# Mutating a nanobody against a Microbacteriaceae monooxygenase

The target is an antibiotic biosynthesis monooxygenase from Microbacteriaceae, or possibly one domain of it: MFLTIARYTISAGNERTVLELVSELEAASREEEGCISFDAYLKTGDAQQLVLLERYESAAAFETHRASPHFERLVLGRIVPLLAARTVESFTLPEV

The binder starts as this nanobody: EVQLVESGGGVVQPGGSLRLSCAASGFTDIKDAMYWYRQAAGIERELIARIEGDGDTGYVDSVKGRFTISRDNSENTMYLQMNSLRAEDTGLYYCAKHVTYGGFVYGPIWGQGTLVTVSS

Computed backbone of the complex, before any changes:
């Protein structure tokens, strides 16, 4: 299993817009065959900090997600320009 | 630290061509994707083209067939060939790149931008 943790710092004033875009991203990503789960969480007390927990069947399934039309349209095209910072950490879990 | 420097912007007439360059300095993974964004006055930055480490490319509809993104990994440089330029292509053009360290990705990092003006 392949786990990713994406952390968004949302630029001030764009919090609602990013949340709406992330809701669209969740819906589209959950329809990918290799996507096990895709869930976003706000940090308690800080509406600018958003964490995405994503589970994929494999690293290849995550690469398919990054190559998808909805990733390009939503993440690269709309979300990224509204962020002050973005990080992604990736882990291969021991379920060989 | 990774830095990006754009060049090649200028003033051009409608129908003209320009070639933009983005030189990346610092150590990064050659598989990191690179991107061109543009920003017209009063508008948020918009993605216009991407190129993957393996050379795979993508474009938004408004530039398909007119713009070509390419990269030279030996020079650590990305290019944007812009043909058949239109007034609506006027704006500040930024290159962007994610930086990968093992299983950790941060960014994108941005250049300072190069100005393209398309006017008669």
């Amino acid at each position: 299993m392949f786990l990713t943790i994406a952390r968004y710092t949302i630029s001030a004033g764009n919090e609602r817009t990013v949340l709406e875009l992330v809701s669209e991203l969740e819906a589209a990503s959950r329809e990918e065959e290799g996507c096990i789960s895709f869930d976003a969480y706000l940090k308690t007390g800080d509406a600018q900090q958003l964490v995405l927990l994503e589970r994929y069947e494999s690293a290849a399934a995550f690469e398919t997600h990054r190559a998808s039309p909805h990733f390009e349209r939503l993440v690269l095209g709309r979300i990224v320009p509204l962020l002050a910072a973005r990080t992604v950490e990736s882990f291969t879990l021991p379920e060989v | 630290e990774v830095q990006l420097v754009e060049s090649g912007g200028g003033v051009v007439q409608p129908g003209g061509s320009l070639r933009l360059s983005c030189a990346a300095s610092g150590f990064t993974d050659i598989k990191d994707a690179m991107y061109w964004y543009r920003q017209a006055a009063g508008i948020e930055r918009e993605l216009i083209a991407r190129i993957e480490g393996d050379g795979d490319t993508g474009y938004v509809d408004s530039v398909k067939g007119r713009f070509t993104i390419s990269r030279d990994n030996s020079e650590n440089t990305m290019y944007l060939q812009m043909n058949s330029l239109r007034a609506e292509d006027t704006g500040l053009y930024y290159c962007a790149k994610h930086v990968t360290y093992g299983g950790f990705v941060y960014g994108p990092i941005w250049g300072q931008g190069t100005l393209v003006t398309v006017s008669s």

The site spans the target's helical residues R66, E72, L76, G77, V80 and P81 and its strand residues R86 to E89. Numbering is sequential along each chain and follows no antibody scheme. All structures are computer models, and the effects on binding are predicted from them, not measured. Each mutant is compared with its parent, the best design so far.

## R to N at position 50, Y to T at position 106

Binder R50, in CDR2, forms a salt bridge with target E72, while Y106, in CDR3, rests on target T87. What happens when they become asparagine and threonine?

Predicted affinity decreases sharply, and the mutant has no reliable pose. Losing the charge pair is a plausible cause, but the two effects cannot be separated here.

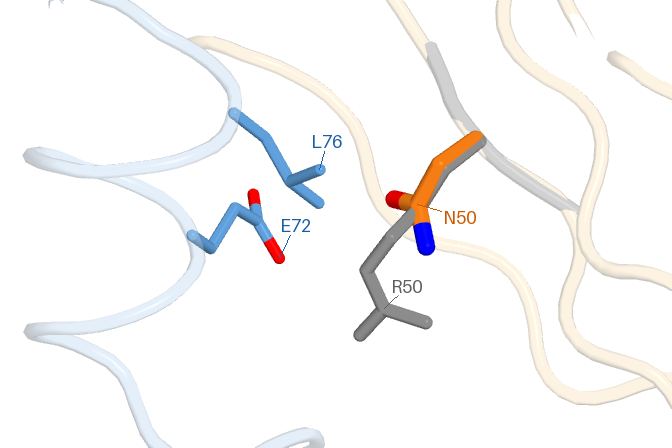
R to N at position 50, overlaid on the parent's pose, with the old side chain gray, the new one orange and target E72 and L76 blue. These views use one predicted model apiece and draw its polar contacts as dashes; a bond that most other predictions lack is treated as absent in the text.

## R to N at position 50, Y to W at position 106

What if asparagine again replaces the partner of target E72, but the tyrosine against target T87 becomes tryptophan?

This pair is also predicted to be strongly deleterious, and its placement is uncertain. A larger aromatic ring apparently cannot make up for the missing arginine.

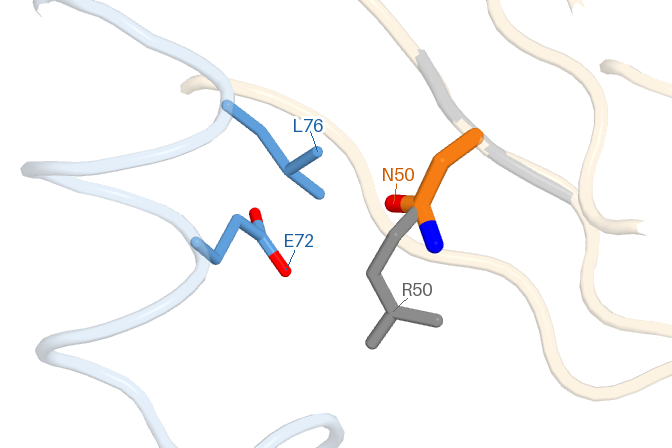
R to N at position 50, superimposed on the parent's pose near target E72 and L76.

## F to I at position 104, V to D at position 105

In CDR3, F104 lies against target T87 and E89, and V105 shares a backbone hydrogen bond with target V88. How do isoleucine and aspartate fare there?

Together they are predicted to be neutral, so the parent stays. Both positions keep their contacts, although hydrogen bonds from binder H98 to target R86 and binder G103 to target S90 disappear. A neutral pair may hide opposing effects.

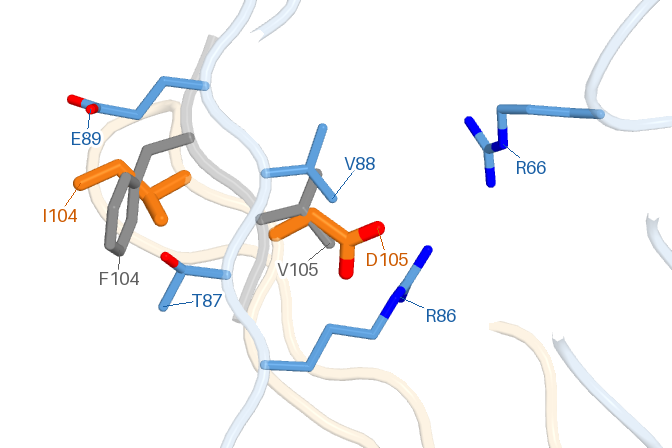
F to I at position 104 and V to D at position 105, with target R66 and R86 to E89.

## G to N at position 107

The backbone of G107, in CDR3, hydrogen bonds to that of target R86. What does asparagine do here?

Predicted affinity is much lower. No dependable pose emerges, but glycine's small size or backbone freedom may be what lets the loop fit against the target strand.

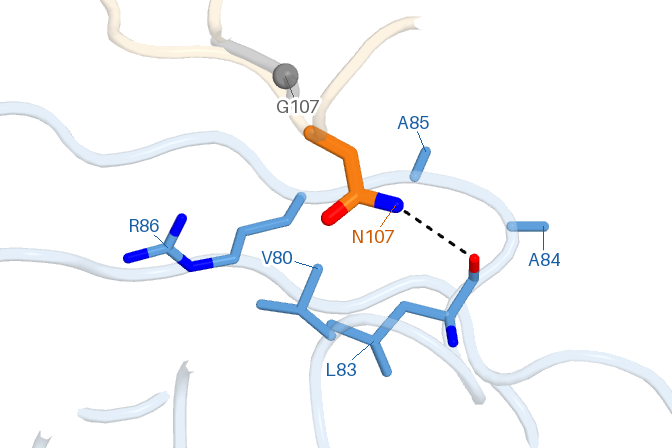
G to N at position 107, beside target V80 and L83 to R86.

## G to E at position 107

And if that glycine, paired with the backbone of target R86, becomes glutamate?

The mutation is predicted to be highly deleterious, with no trustworthy contacts to inspect. Any attraction to the arginine seems outweighed by the cost of replacing glycine.

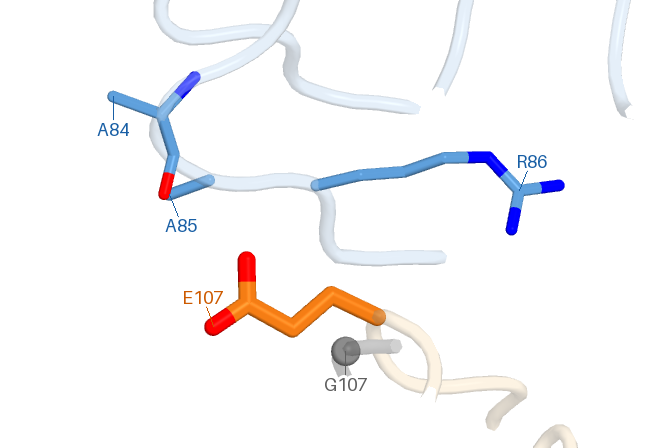
G to E at position 107, with target A84, A85 and R86.

## P to L at position 108

P108, in CDR3, sits against target V80. How does leucine compare?

Predicted affinity decreases greatly, and the binder cannot be placed with confidence. Since leucine is also nonpolar, proline probably contributes through its compact shape or its restraint on the backbone.

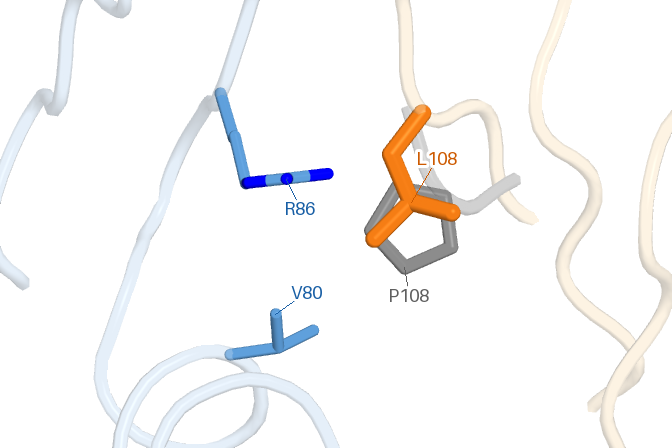
P to L at position 108, near target V80 and R86.

## R to N at position 50, H to Q at position 98

Binder R50 pairs with target E72, and H98, in CDR3, hydrogen bonds to target R86. What follows when both become amides?

Predicted affinity is lower, and the pose is unresolved. Glutamine can hydrogen bond in principle, but asparagine cannot supply arginine's charge. The contacts do not explain why this loss is milder than in the earlier N50 mutants.

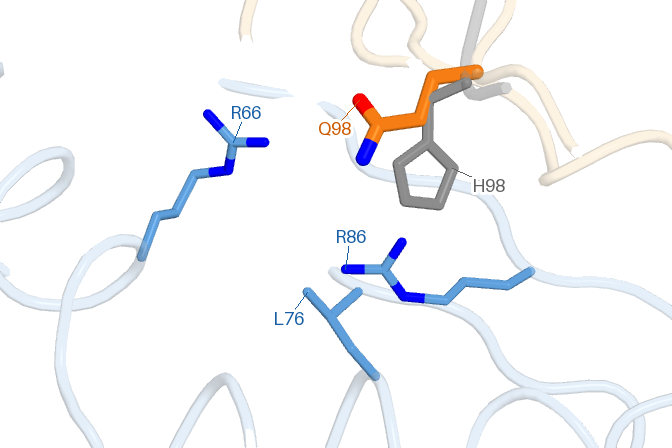
H to Q at position 98, with target R66, L76 and R86.

## P to Y at position 108

Suppose tyrosine replaces the binder proline that touches target V80. What is the effect?

It is predicted to be severely deleterious. There is no credible pose, but similar results for an aromatic and an aliphatic replacement suggest that proline's geometry matters.

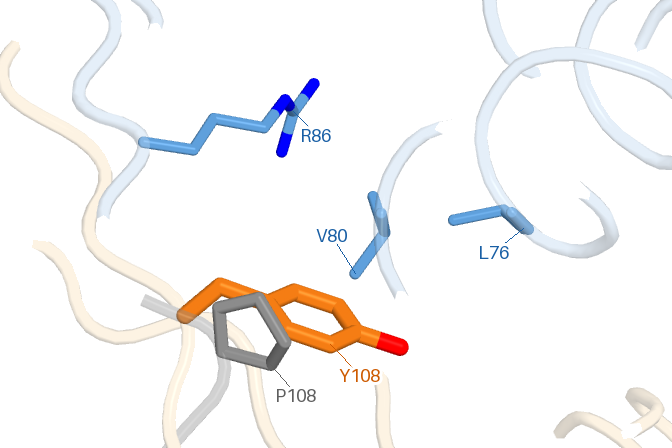
P to Y at position 108, alongside target L76, V80 and R86.

## Y to D at position 106

Binder Y106 leans on target T87, next to R86. What comes of exchanging its ring for aspartate?

Predicted affinity decreases. The new contacts are uncertain, though a short, charged side chain likely gives up the packing that tyrosine provides.

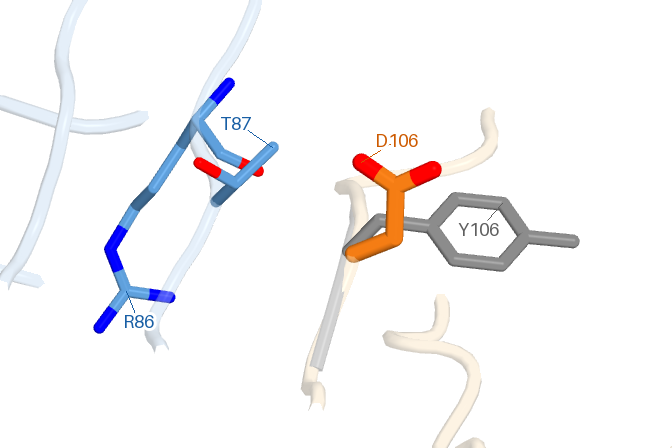
Y to D at position 106, beside target R86 and T87.

## R to G at position 50

What if the only mutation turns binder R50, the salt bridge partner of target E72, into glycine?

Predicted affinity is far lower, and the model settles on no convincing pose. This isolates position 50 as important, probably for its charge pair, although glycine could also loosen the local backbone.

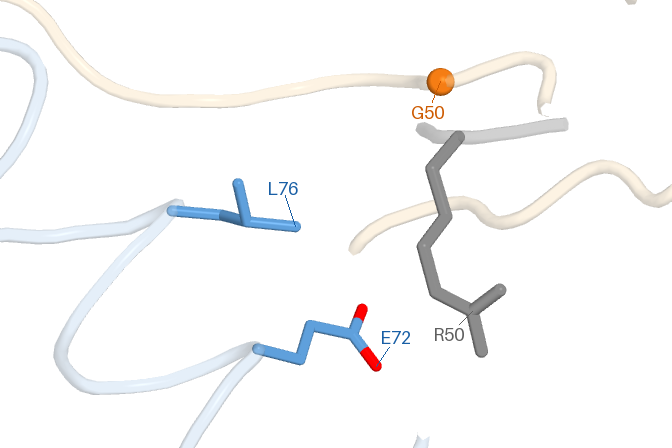
R to G at position 50, with target E72 and L76.

## F to I at position 104

Binder F104 contacts target T87 and E89. How does isoleucine perform when binder V105 is left alone?

The mutation is predicted to be beneficial, and this mutant becomes the parent. I104 touches the same residues, while the backbone bond between binder G103 and target S90 is lost. The contacts do not explain the gain, but a beta-branched residue may favor the extended shape needed beside a strand. In hindsight, D105 seems to offset this benefit in the earlier pair.

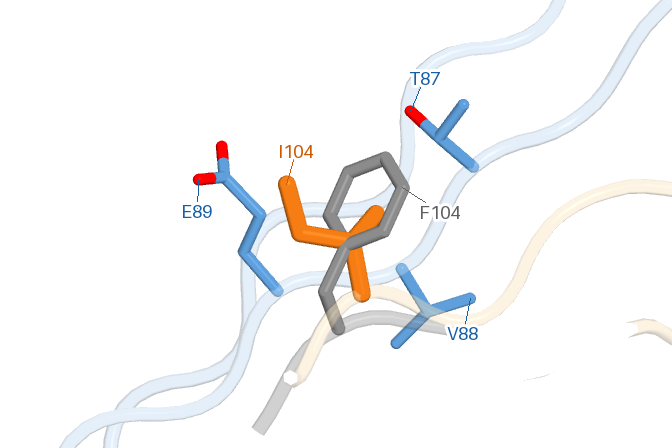
F to I at position 104, against target T87, V88 and E89.

## V to E at position 105

Binder V105 meets target V88 through a backbone hydrogen bond. What changes with glutamate?

Predicted affinity increases, and the mutation is carried forward. E105 keeps the backbone bond and adds salt bridges to target R66 and R86. Its extra length over aspartate probably helps it reach this positive patch.

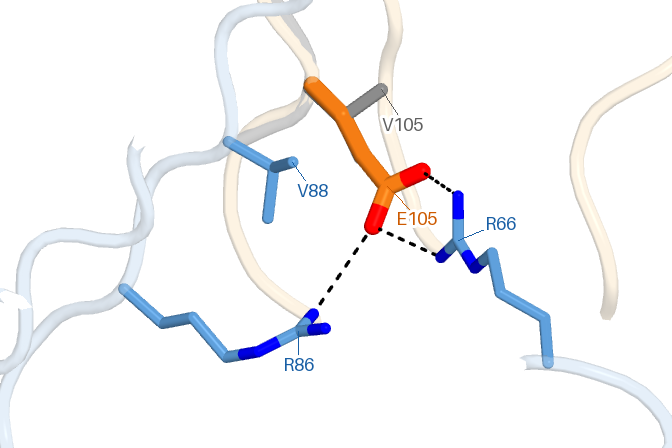
V to E at position 105, with target R66, R86 and V88.

## H to E at position 98, E to L at position 105

Binder H98 hydrogen bonds to target R86, while E105 engages target R66, R86 and the V88 backbone. What if they become glutamate and leucine, respectively?

Predicted affinity is higher, making this mutant the new parent. E98 takes over the salt bridges to both arginines, and L105 keeps the backbone bond while nestling against target V88. The gain may come from combining charge pairing with nonpolar packing, though neither mutation can be credited alone.

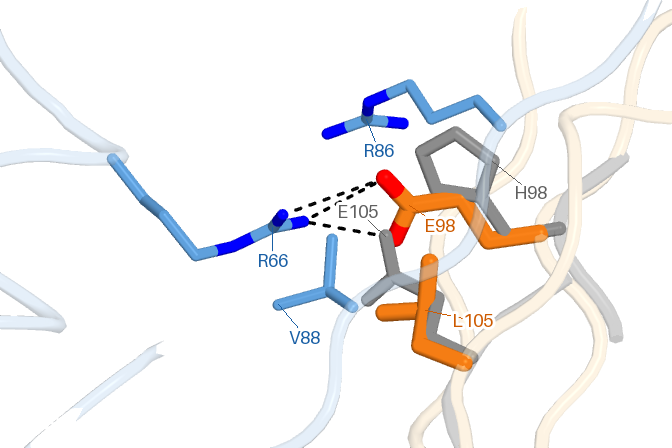
H to E at position 98 and E to L at position 105, near target R66, R86 and V88.

## G to Q at position 107

In this parent, G107 hydrogen bonds to target R86 through its backbone. How does glutamine fare in its place?

Predicted affinity decreases steeply. Q107 keeps the backbone pairing with target R86, hydrogen bonds to the backbones of target V80 and L83, and touches target L83, A85 and R86. Binder E44 gains a salt bridge to target R78, and binder L105 and Y106 gain contacts with target R86.

However, binder W110 leaves target V80, and a further hydrogen bond from position 107 to target R86 is lost. Accommodating a side chain may strain the loop or shift the interface, so added contacts need not mean a better design.

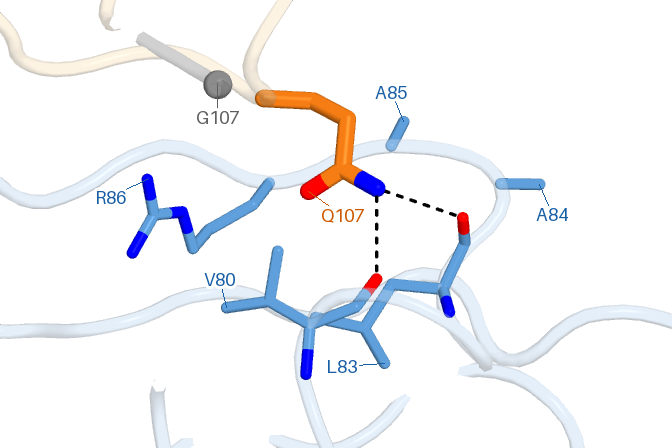
G to Q at position 107, among target V80 and L83 to R86.

## E to Y at position 98, L to P at position 105

Binder E98 pairs with target R66 and R86, and L105 both touches and hydrogen bonds to target V88. What do tyrosine and proline do there?

The combination is predicted to be very deleterious and yields no reliable pose. Tyrosine lacks the negative charge, and proline lacks the backbone NH used in strand pairing, so either or both could be responsible.

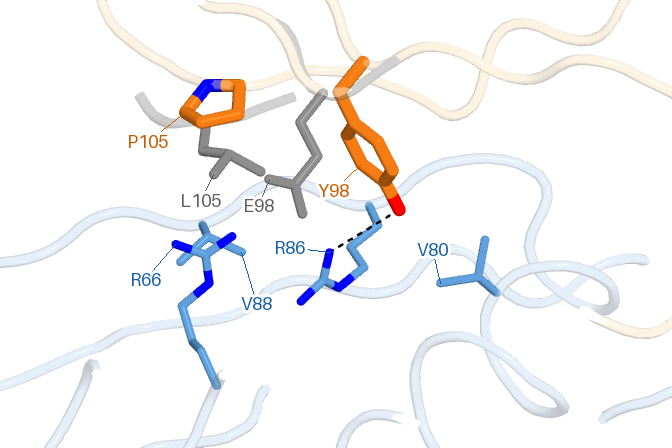
E to Y at position 98 and L to P at position 105, with target R66, V80, R86 and V88.

## I to T at position 104

Binder I104 rests on target T87 and E89. What difference does threonine make?

Predicted affinity is about the same, and the parent is retained. T104 still touches target E89 but no longer T87. Threonine is also beta-branched, which fits the idea that shape matters more here than hydrophobic bulk.

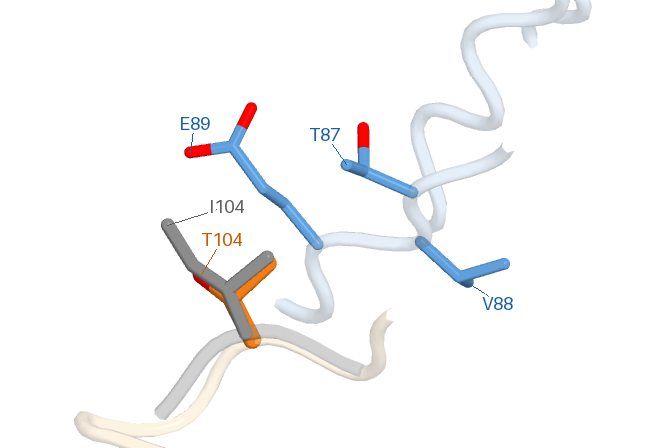
I to T at position 104, beside target T87, V88 and E89.

## What does this target want from a binder?

The best design overall is: EVQLVESGGGVVQPGGSLRLSCAASGFTDIKDAMYWYRQAAGIERELIARIEGDGDTGYVDSVKGRFTISRDNSENTMYLQMNSLRAEDTGLYYCAKEVTYGGILYGPIWGQGTLVTVSS

It carries H to E at position 98, F to I at position 104 and V to L at position 105. Its predicted affinity is far higher than the starting design's, and its interface is modelled with confidence.

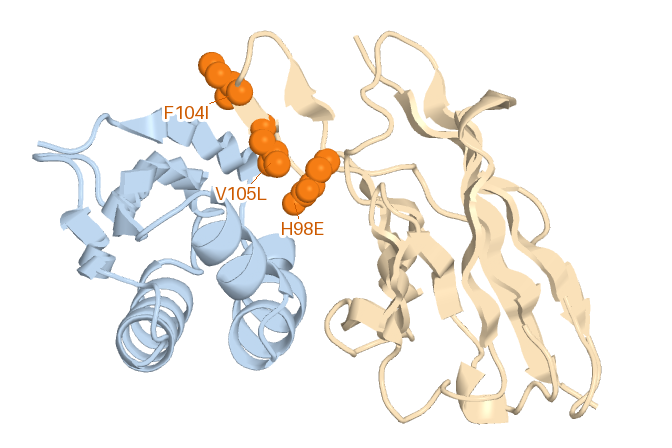
The whole final complex, with the target pale blue, the binder pale orange and side chains that differ from the start as orange spheres.

The predictions favor a CDR3 that runs along the target strand, with the backbones of binder positions 105 and 107 bonded to target V88 and R86. They also favor complementary charges: binder R50 for target E72, and a glutamate for target R66 and R86. That glutamate can sit at position 105, but the best arrangement tried puts it at 98 with leucine at 105.

For packing, the models prefer isoleucine or threonine at binder position 104, Y106 against target T87, and P108 against target V80. Binder Y35, Y37, L47 and W110 cover the nonpolar helical surface of target L76, V80 and P81, although no mutant tests them.

The predictions argue against removing binder R50, replacing G107 even when new contacts appear, putting a bulky residue at 108, or placing aspartate at 106. Tyrosine at 98 combined with proline at 105 is also disfavored.